# A minibinder for an Acinetobacter restriction endonuclease

The target was a restriction endonuclease from Acinetobacter.

Target sequence: MTQYDSNPLHAHPLVHTLIKIINVDSHEEFLNLLEDKLVLASEKVCSSAKKNSSVKTFNELCDSAKRNIQDPKELKLHLELLEKKLEDDISCQIAHMLDESGFIAEHDPNHNGHVDILVRSQNKKFKWLGEAKLYGGKKYSEKGLYQLVNDYSLGNPNESGGVLIYLNSTQYNVMEVVTQWQEYLQQISIDSAARLKNFTYNYRADYPLIFVSEHDHHKTGIKYKIRHCCLDIRIDF

Starting binder: SEYERKQMEIYDEHDRENAALYEEFRAVGAEVDKQPWGPSDADMKKNVANLAPVKDKLEAAWDRYKARIKALDAAN

In silico complex, binder last:
Amino acid sequence: MTQYDSNPLHAHPLVHTLIKIINVDSHEEFLNLLEDKLVLASEKVCSSAKKNSSVKTFNELCDSAKRNIQDPKELKLHLELLEKKLEDDISCQIAHMLDESGFIAEHDPNHNGHVDILVRSQNKKFKWLGEAKLYGGKKYSEKGLYQLVNDYSLGNPNESGGVLIYLNSTQYNVMEVVTQWQEYLQQISIDSAARLKNFTYNYRADYPLIFVSEHDHHKTGIKYKIRHCCLDIRIDF
Amino acid sequence: SEYERKQMEIYDEHDRENAALYEEFRAVGAEVDKQPWGPSDADMKKNVANLAPVKDKLEAAWDRYKARIKALDAAN
């Protein structure tokens, strides 16, 4: 008899992790498991044939638009619509992978508006609200963050948020994007329009491409945690 | 305080306006969402024309909100 035959399926690493996710009963453990699975999901999306086909289509359509549209405002909105299509495709793949990992995960559900990704624990105690954007500018990310915090979230202690920045450009590396985003958030947190009272942040020590921010939520006064991840979706074949 | 009351008024007005504009944006965008990946040039031209006015309203609302908060903070 082999070790596998004599042991419960719980000893297999994939089964062990799945059982931890399904049975999670602490908010911090939920977020740590989710964070680890987000990293793995992004790696799988990066190598996926479906994503590669979508990126190829996106690039072809962007090039065609740049050749054929003369009005700069029309071109800008046209490119933004193409970006939205790519964002949705990537976010859908991530949500499906998270759902297969043992979370309850949905893309574009109606939840006080339409978040990009909603993740809940199986016991439905814990909720994570994800806003995703292709890297395209700080202004769009600021508005998305504002919606995440002010429109979609209730500020309850079992809620948390996430900002997923999809990097599809070669101008900056992942750490540069994450650093620029963190510095921008620190800058705007002084402005009461951002509603980021008592803003703080901490990079994950063993994976500094992710940082967690905290601020006092305007509805409850309770600290609201947001995980900020830059996910490299560039083609690497 | 008077400052806090005025600040909450600006927040509430922005949140209501923004919510209504996003409902409009999503309603117009629902037709775009039905289209297959790689829509025709004609469809994209129509999509841009339909979404541009709502997009402009969303940007203007955000800029007004930021300006109102800035003005309030400068006065206090």

All structures and outcomes here were predicted by a model and, though plausible, were never verified by measurement.

## The tyrosines of the two helices

The first candidate put leucine in place of Tyr22, which reached from the binder's first helix to pack against and hydrogen-bond with target Gln147. The model suggested that this left affinity far lower than before. No reliable bound pose emerged, so the starting design may have depended on the ring or its hydroxyl. It remained the incumbent, the best design so far and the parent of the next candidate.

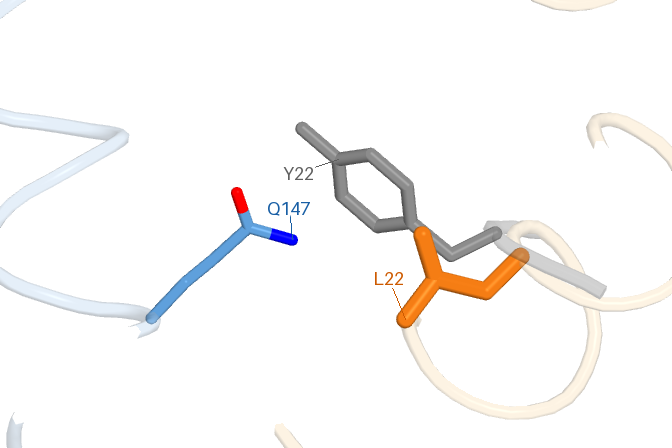
Leucine (orange) in place of binder Tyr22 (gray), laid onto the earlier design's pose beside target Gln147 (blue). Throughout, dashed lines are the polar contacts of just the one model drawn; the discussion ignores those that don't recur across predictions.

On the second helix, asparagine went in place of Tyr65 and serine in place of Asp73. The tyrosine had lain against target Tyr146 and Ala193, hydrogen-bonding to the latter's backbone; the aspartate had bonded to target Ser192 near the like-charged Asp191. With both swaps applied, predicted binding was greatly reduced. The model could not place the binder with confidence. Lost aromatic packing was a plausible cause, though neither swap was tested alone.

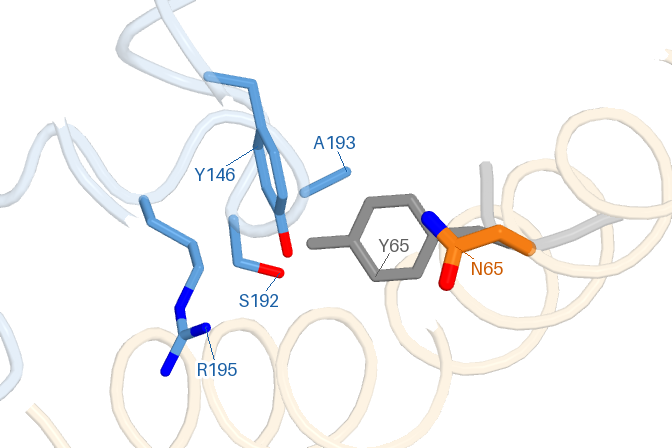
Asparagine in place of binder Tyr65, laid onto the earlier pose, with target Tyr146, Ser192, Ala193 and Arg195.

Next came phenylalanine in place of Tyr22 and alanine in place of Asp73, replacing the hydrogen-bond partners of target Gln147 and Ser192. By the model's account, the pair likely diminished binding severely. The pose was again uncertain, and either missing polar group could have been responsible.

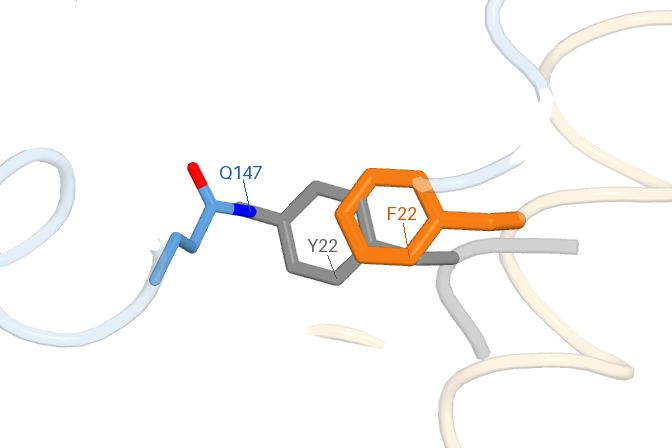
Phenylalanine in place of binder Tyr22, beside target Gln147.

## The charged flanks and the connecting loop

One candidate carried tyrosine in place of Gly29, on the first helix, and aspartate in place of Glu59, on the second. The glycine had made no steady contact, and the glutamate had only grazed target Lys143. Versus the incumbent, this candidate was predicted to bind better, and both swaps were kept. The tyrosine rested on target Leu81 and Lys84 and hydrogen-bonded to Asp88, while the aspartate formed a salt bridge with Lys143. The newly covered surface, the charge pair or both may have helped.

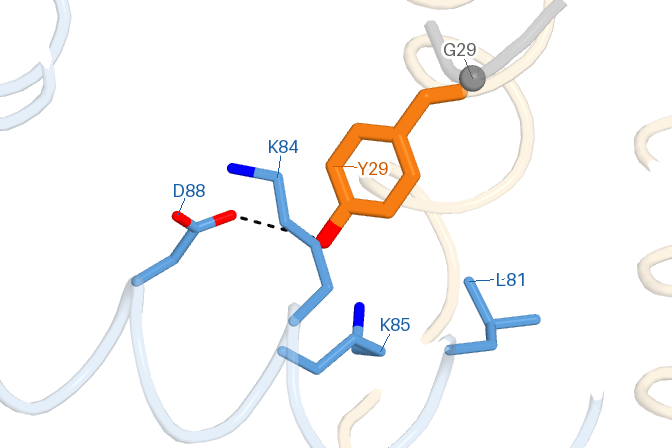
Tyrosine in place of binder Gly29, with target Leu81, Lys84, Lys85 and Asp88.

Glutamine in place of Asp15 was combined with methionine in place of Trp62. The first-helix aspartate had formed a salt bridge with target Arg195 close to the like-charged Asp151; the second-helix tryptophan had covered target Glu142 and Tyr146. Introducing the pair gave much looser modelled binding. The glutamine hydrogen-bonded to target Asp151 and the Asn150 backbone, the methionine kept only Tyr146, and binder Tyr11 switched its bond from target Ser192 to Asn150. The new bonds apparently could not repay the lost salt bridge, the lost ring or both.

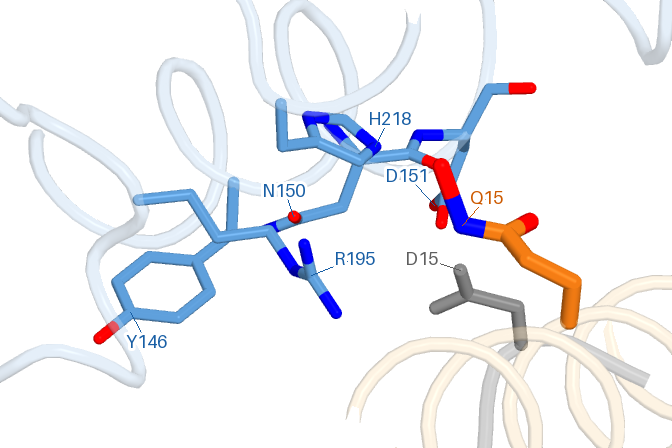
Glutamine in place of binder Asp15, with target Tyr146, Asn150, Asp151 and Arg195.

Proline went in place of loop residue Gly38, which had brushed target Thr57 and Leu61, and threonine in place of Lys55. That second-helix lysine had touched target Leu77 and paired with Glu80, while sitting near the target's Lys143. The model suggested higher affinity than before, and this candidate became the incumbent. The proline and binder Trp37 both settled against target Leu61, the threonine kept Leu77, and binder Lys45 gained a salt bridge to target Glu74. A stiffer loop or relief of lysine–lysine repulsion may have outweighed losing the Glu80 bridge.

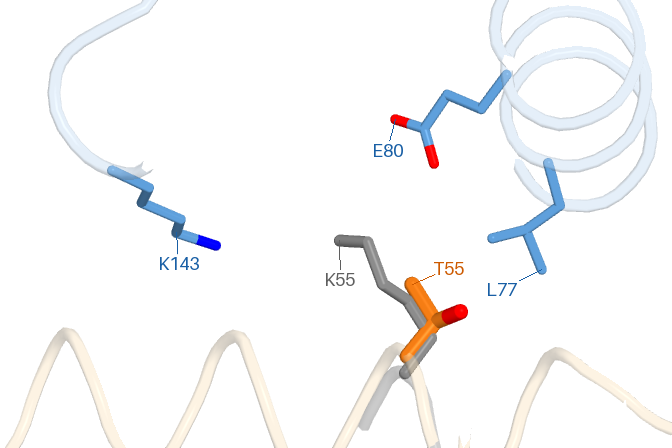
Threonine in place of binder Lys55, with target Leu77, Glu80 and Lys143.

## Side chains along the helical face

Phenylalanine was tried in place of Tyr11, a first-helix residue that had leaned on target Arg195 and hydrogen-bonded to the Ser192 backbone. With this swap applied, predicted binding was maintained, and the incumbent stayed. The ring still met Arg195 and also reached target His218, suggesting that the hydroxyl was dispensable.

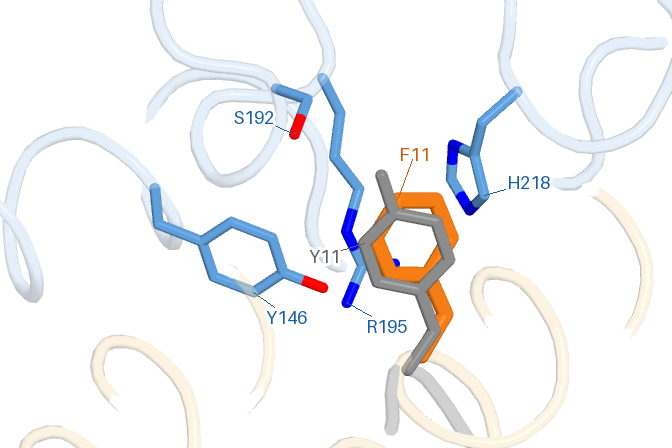
Phenylalanine in place of binder Tyr11, with target Tyr146, Ser192, Arg195 and His218.

Threonine in place of Gln7, on the first helix, accompanied methionine in place of Leu51, on the second. The glutamine had skimmed target Ser192, and the leucine had sat against target Leu81. According to the model, the pair likely had little effect on binding, and neither was kept. The threonine found no stable partner, while the methionine touched Leu81, probably serving as an equivalent hydrophobic group.

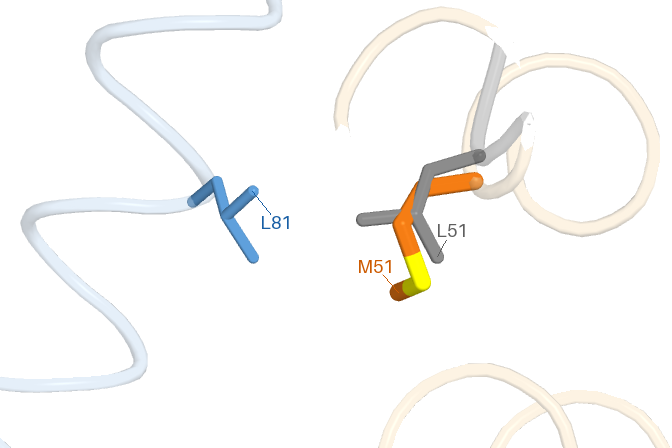
Methionine in place of binder Leu51, beside target Leu81.

Arginine then went in place of Lys66, which had reached from the second helix to pair with target Glu142 and touch Ala193. Versus the incumbent, it was predicted to bind about equally well and was set aside. The arginine bridged target Glu142 and Asp191, and binder Asn18 gained a hydrogen bond to target Asp151. Such polar contacts may only have repaid the cost of shedding water.

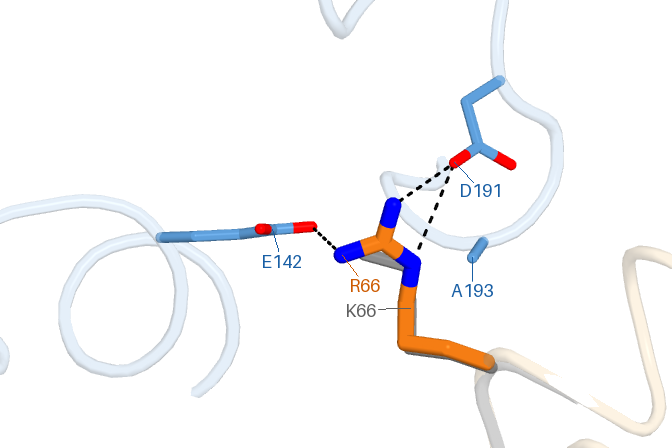
Arginine in place of binder Lys66, with target Glu142, Asp191 and Ala193.

Another candidate had lysine in place of Arg26 and histidine in place of Trp62. The first-helix arginine had paired with target Asp108 and both packed and hydrogen-bonded with His114; the tryptophan had spanned target Glu142, Lys143 and Tyr146. Introducing both gave steady modelled binding, so the incumbent stood. Only the Asp108 bridge and the Tyr146 packing survived at these positions. Tolerance of the smaller ring hinted that the earlier loss with Gln15 and Met62 arose from removing binder Asp15, or from having no ring at position 62.

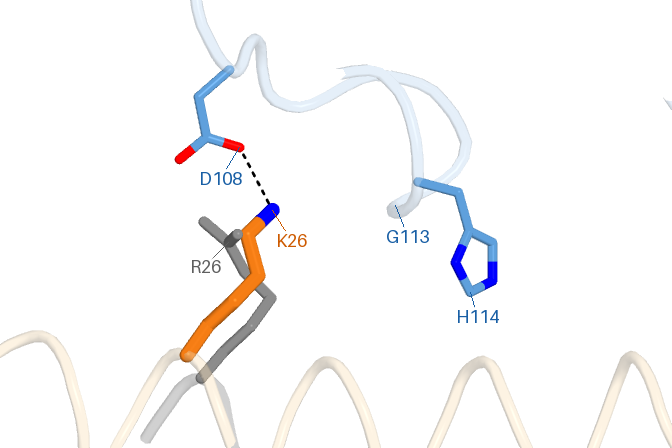
Lysine in place of binder Arg26, with target Asp108, Gly113 and His114.

## The rings of the first helix

Leucine was put in place of Phe25, which had rested against target Lys84. The model suggested that this left affinity higher than before, and the swap was carried forward. The leucine itself made no lasting contact with the target. Elsewhere, binder Val48 gained target Glu74 and binder Leu51 gained target Leu77, while binder Met44 lost target Leu82. The smaller side chain may have let the second helix settle differently, but its own contacts did not explain the gain.

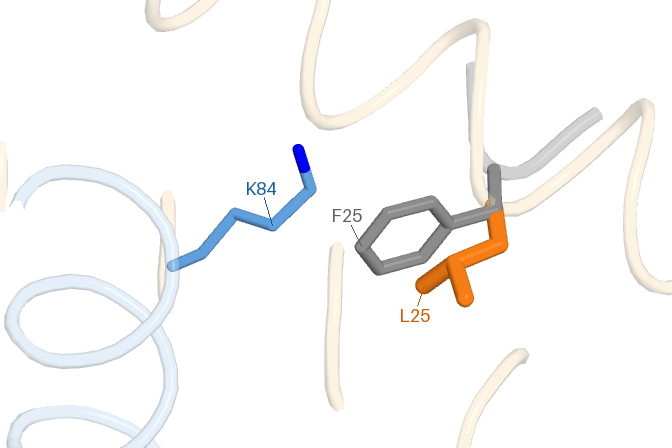
Leucine in place of binder Phe25, beside target Lys84.

Phenylalanine in place of Tyr11 was tried on this new incumbent, where the tyrosine still met target Arg195 and the Ser192 backbone. With the swap applied, binding was presumably maintained, and it was not adopted. The ring touched only Arg195, again implying that the hydrogen bond added little.

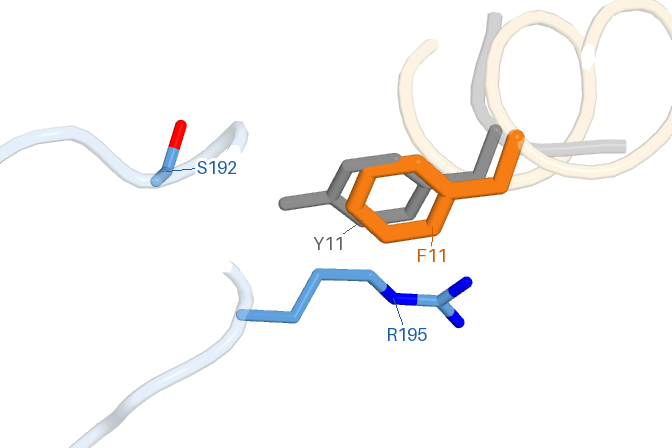
Phenylalanine in place of binder Tyr11, with target Ser192 and Arg195.

Leucine in place of Tyr22, the partner of target Gln147, returned alongside histidine in place of Lys45, the second-helix partner of target Glu74. From what the model said, the pair likely left binding much the same, and the incumbent remained. The leucine lay against Gln147 and the histidine hydrogen-bonded to Glu74, though binder Trp62 and Lys66 lost target Glu142. Leucine had been very costly here in the starting design; perhaps the swaps acquired since, or the histidine, made the pose less dependent on tyrosine.

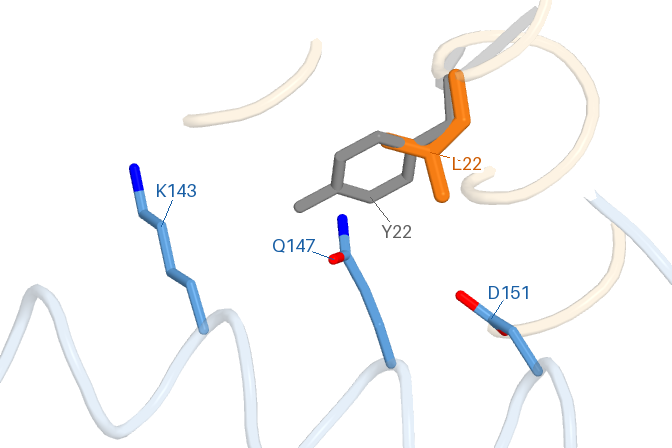
Leucine in place of binder Tyr22, with target Lys143, Gln147 and Asp151.

Phenylalanine next went in place of both Tyr11 and Tyr22, which had hydrogen-bonded to target Ser192 and Gln147. Versus the incumbent, this candidate was expected to bind about as well and did not displace it. Binder Phe11 met target Arg195 and His218, while binder Phe22 shifted to target Leu148. Neither hydroxyl seemed necessary in this background.

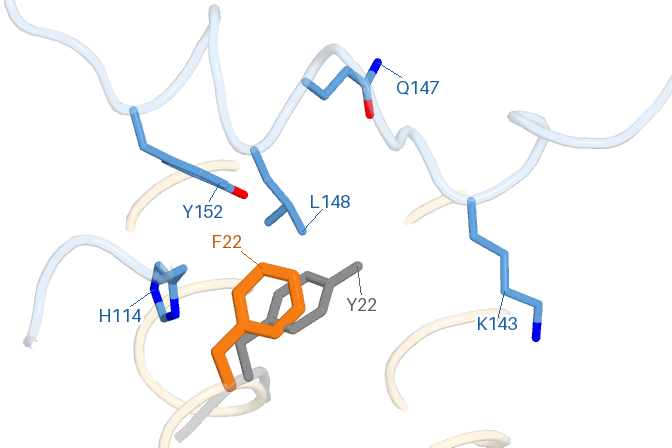
Phenylalanine in place of binder Tyr22, with target His114, Lys143, Gln147, Leu148 and Tyr152.

## Contacts around target Ala193 and His114

Methionine went in place of Ile69, which had nestled against target Ser192 and Ala193 near the end of the second helix. Introducing it gave steady predicted binding, and isoleucine was retained. The methionine touched the same residues, so this spot apparently accepted either hydrophobic shape.

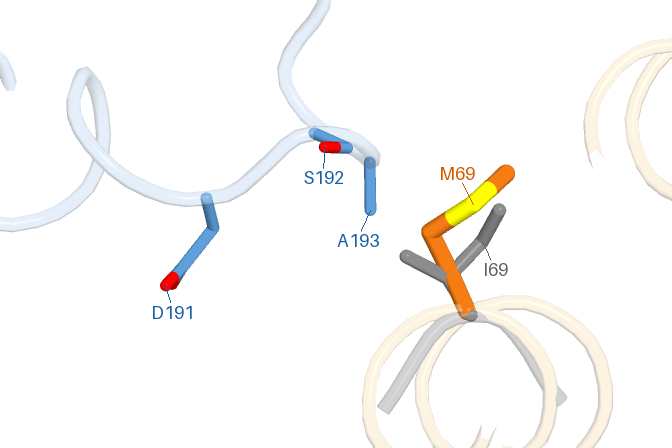
Methionine in place of binder Ile69, with target Asp191, Ser192 and Ala193.

Leucine was put in place of both Arg26, the partner of target Asp108 and His114, and Ala52, a second-helix residue that had scarcely reached target Leu77. The model suggested that affinity stayed about where it was, and neither swap was kept. Binder Leu26 only brushed the target's surface around His114, and binder Tyr22 lost target Gln147, but binder Leu52 packed against target Lys73 and Leu77. The added packing may have offset the lost polar contacts, or both may have mattered little.

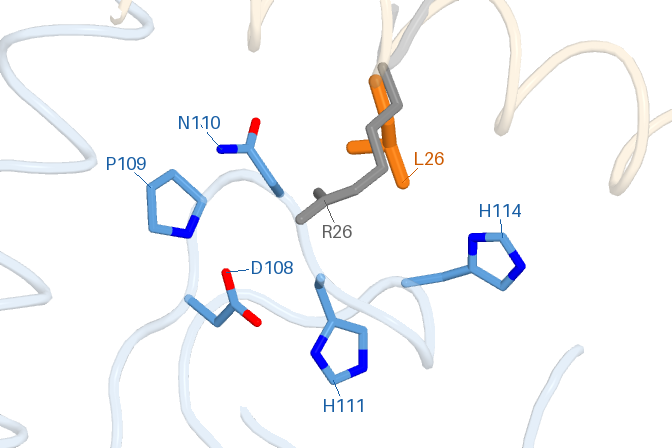
Leucine in place of binder Arg26, with target Asp108, Pro109, Asn110, His111 and His114.

Asparagine was tried in place of Lys66, which had formed a salt bridge with target Glu142. With this swap applied, modelled binding was maintained, leaving the incumbent unchanged. The asparagine lost the bridge and merely skirted target Asp191 and Ala193. Since arginine had also made little difference, charge pairing here probably contributed little.

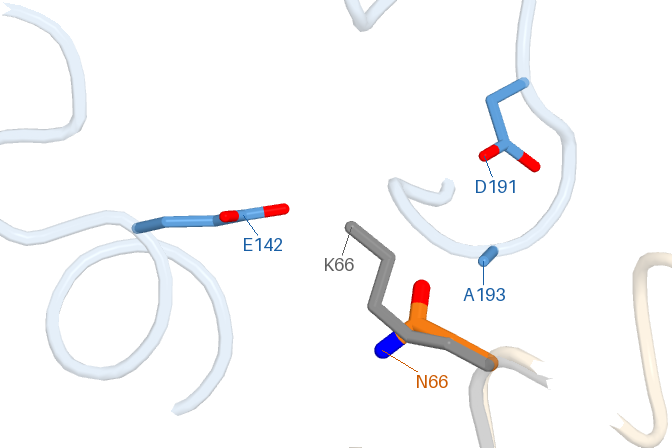
Asparagine in place of binder Lys66, with target Glu142, Asp191 and Ala193.

## The interface as a whole

The best design carried Leu25, Tyr29, Pro38, Thr55 and Asp59. It had a confidently modelled interface and was predicted to bind far better than the start.

Final binder: SEYERKQMEIYDEHDRENAALYEELRAVYAEVDKQPWPPSDADMKKNVANLAPVTDKLDAAWDRYKARIKALDAAN

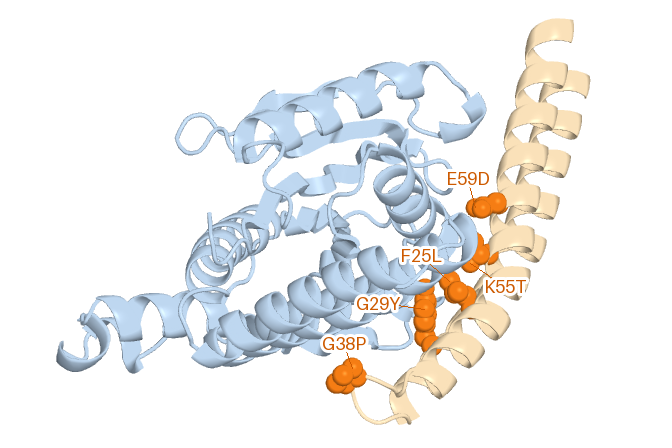
The final complex, with the target pale blue, the binder pale orange and side chains that differ from the start as orange spheres.

The predictions favored a binder that covered the target's Leu61, Leu77 and Leu81 with aromatic and hydrophobic side chains, here Tyr29, Trp37, Pro38, Met44, Val48 and Leu51, and that had leucine rather than phenylalanine at position 25. Near target Lys143, they favored a short acid at binder position 59 and a neutral residue at 55, although each arrived with a second swap. Around target Tyr146, Ala193 and Arg195, every favored design kept the binder's Asp15 and rings at positions 11, 62 and 65.

Binder positions 26 and 66 tolerated loss of their charge, and 51 and 69 accepted methionine. The predictions argued against removing Asp15 together with the ring at 62, or Tyr65 together with Asp73, and against replacing Tyr22 before the rest of the interface had been reinforced.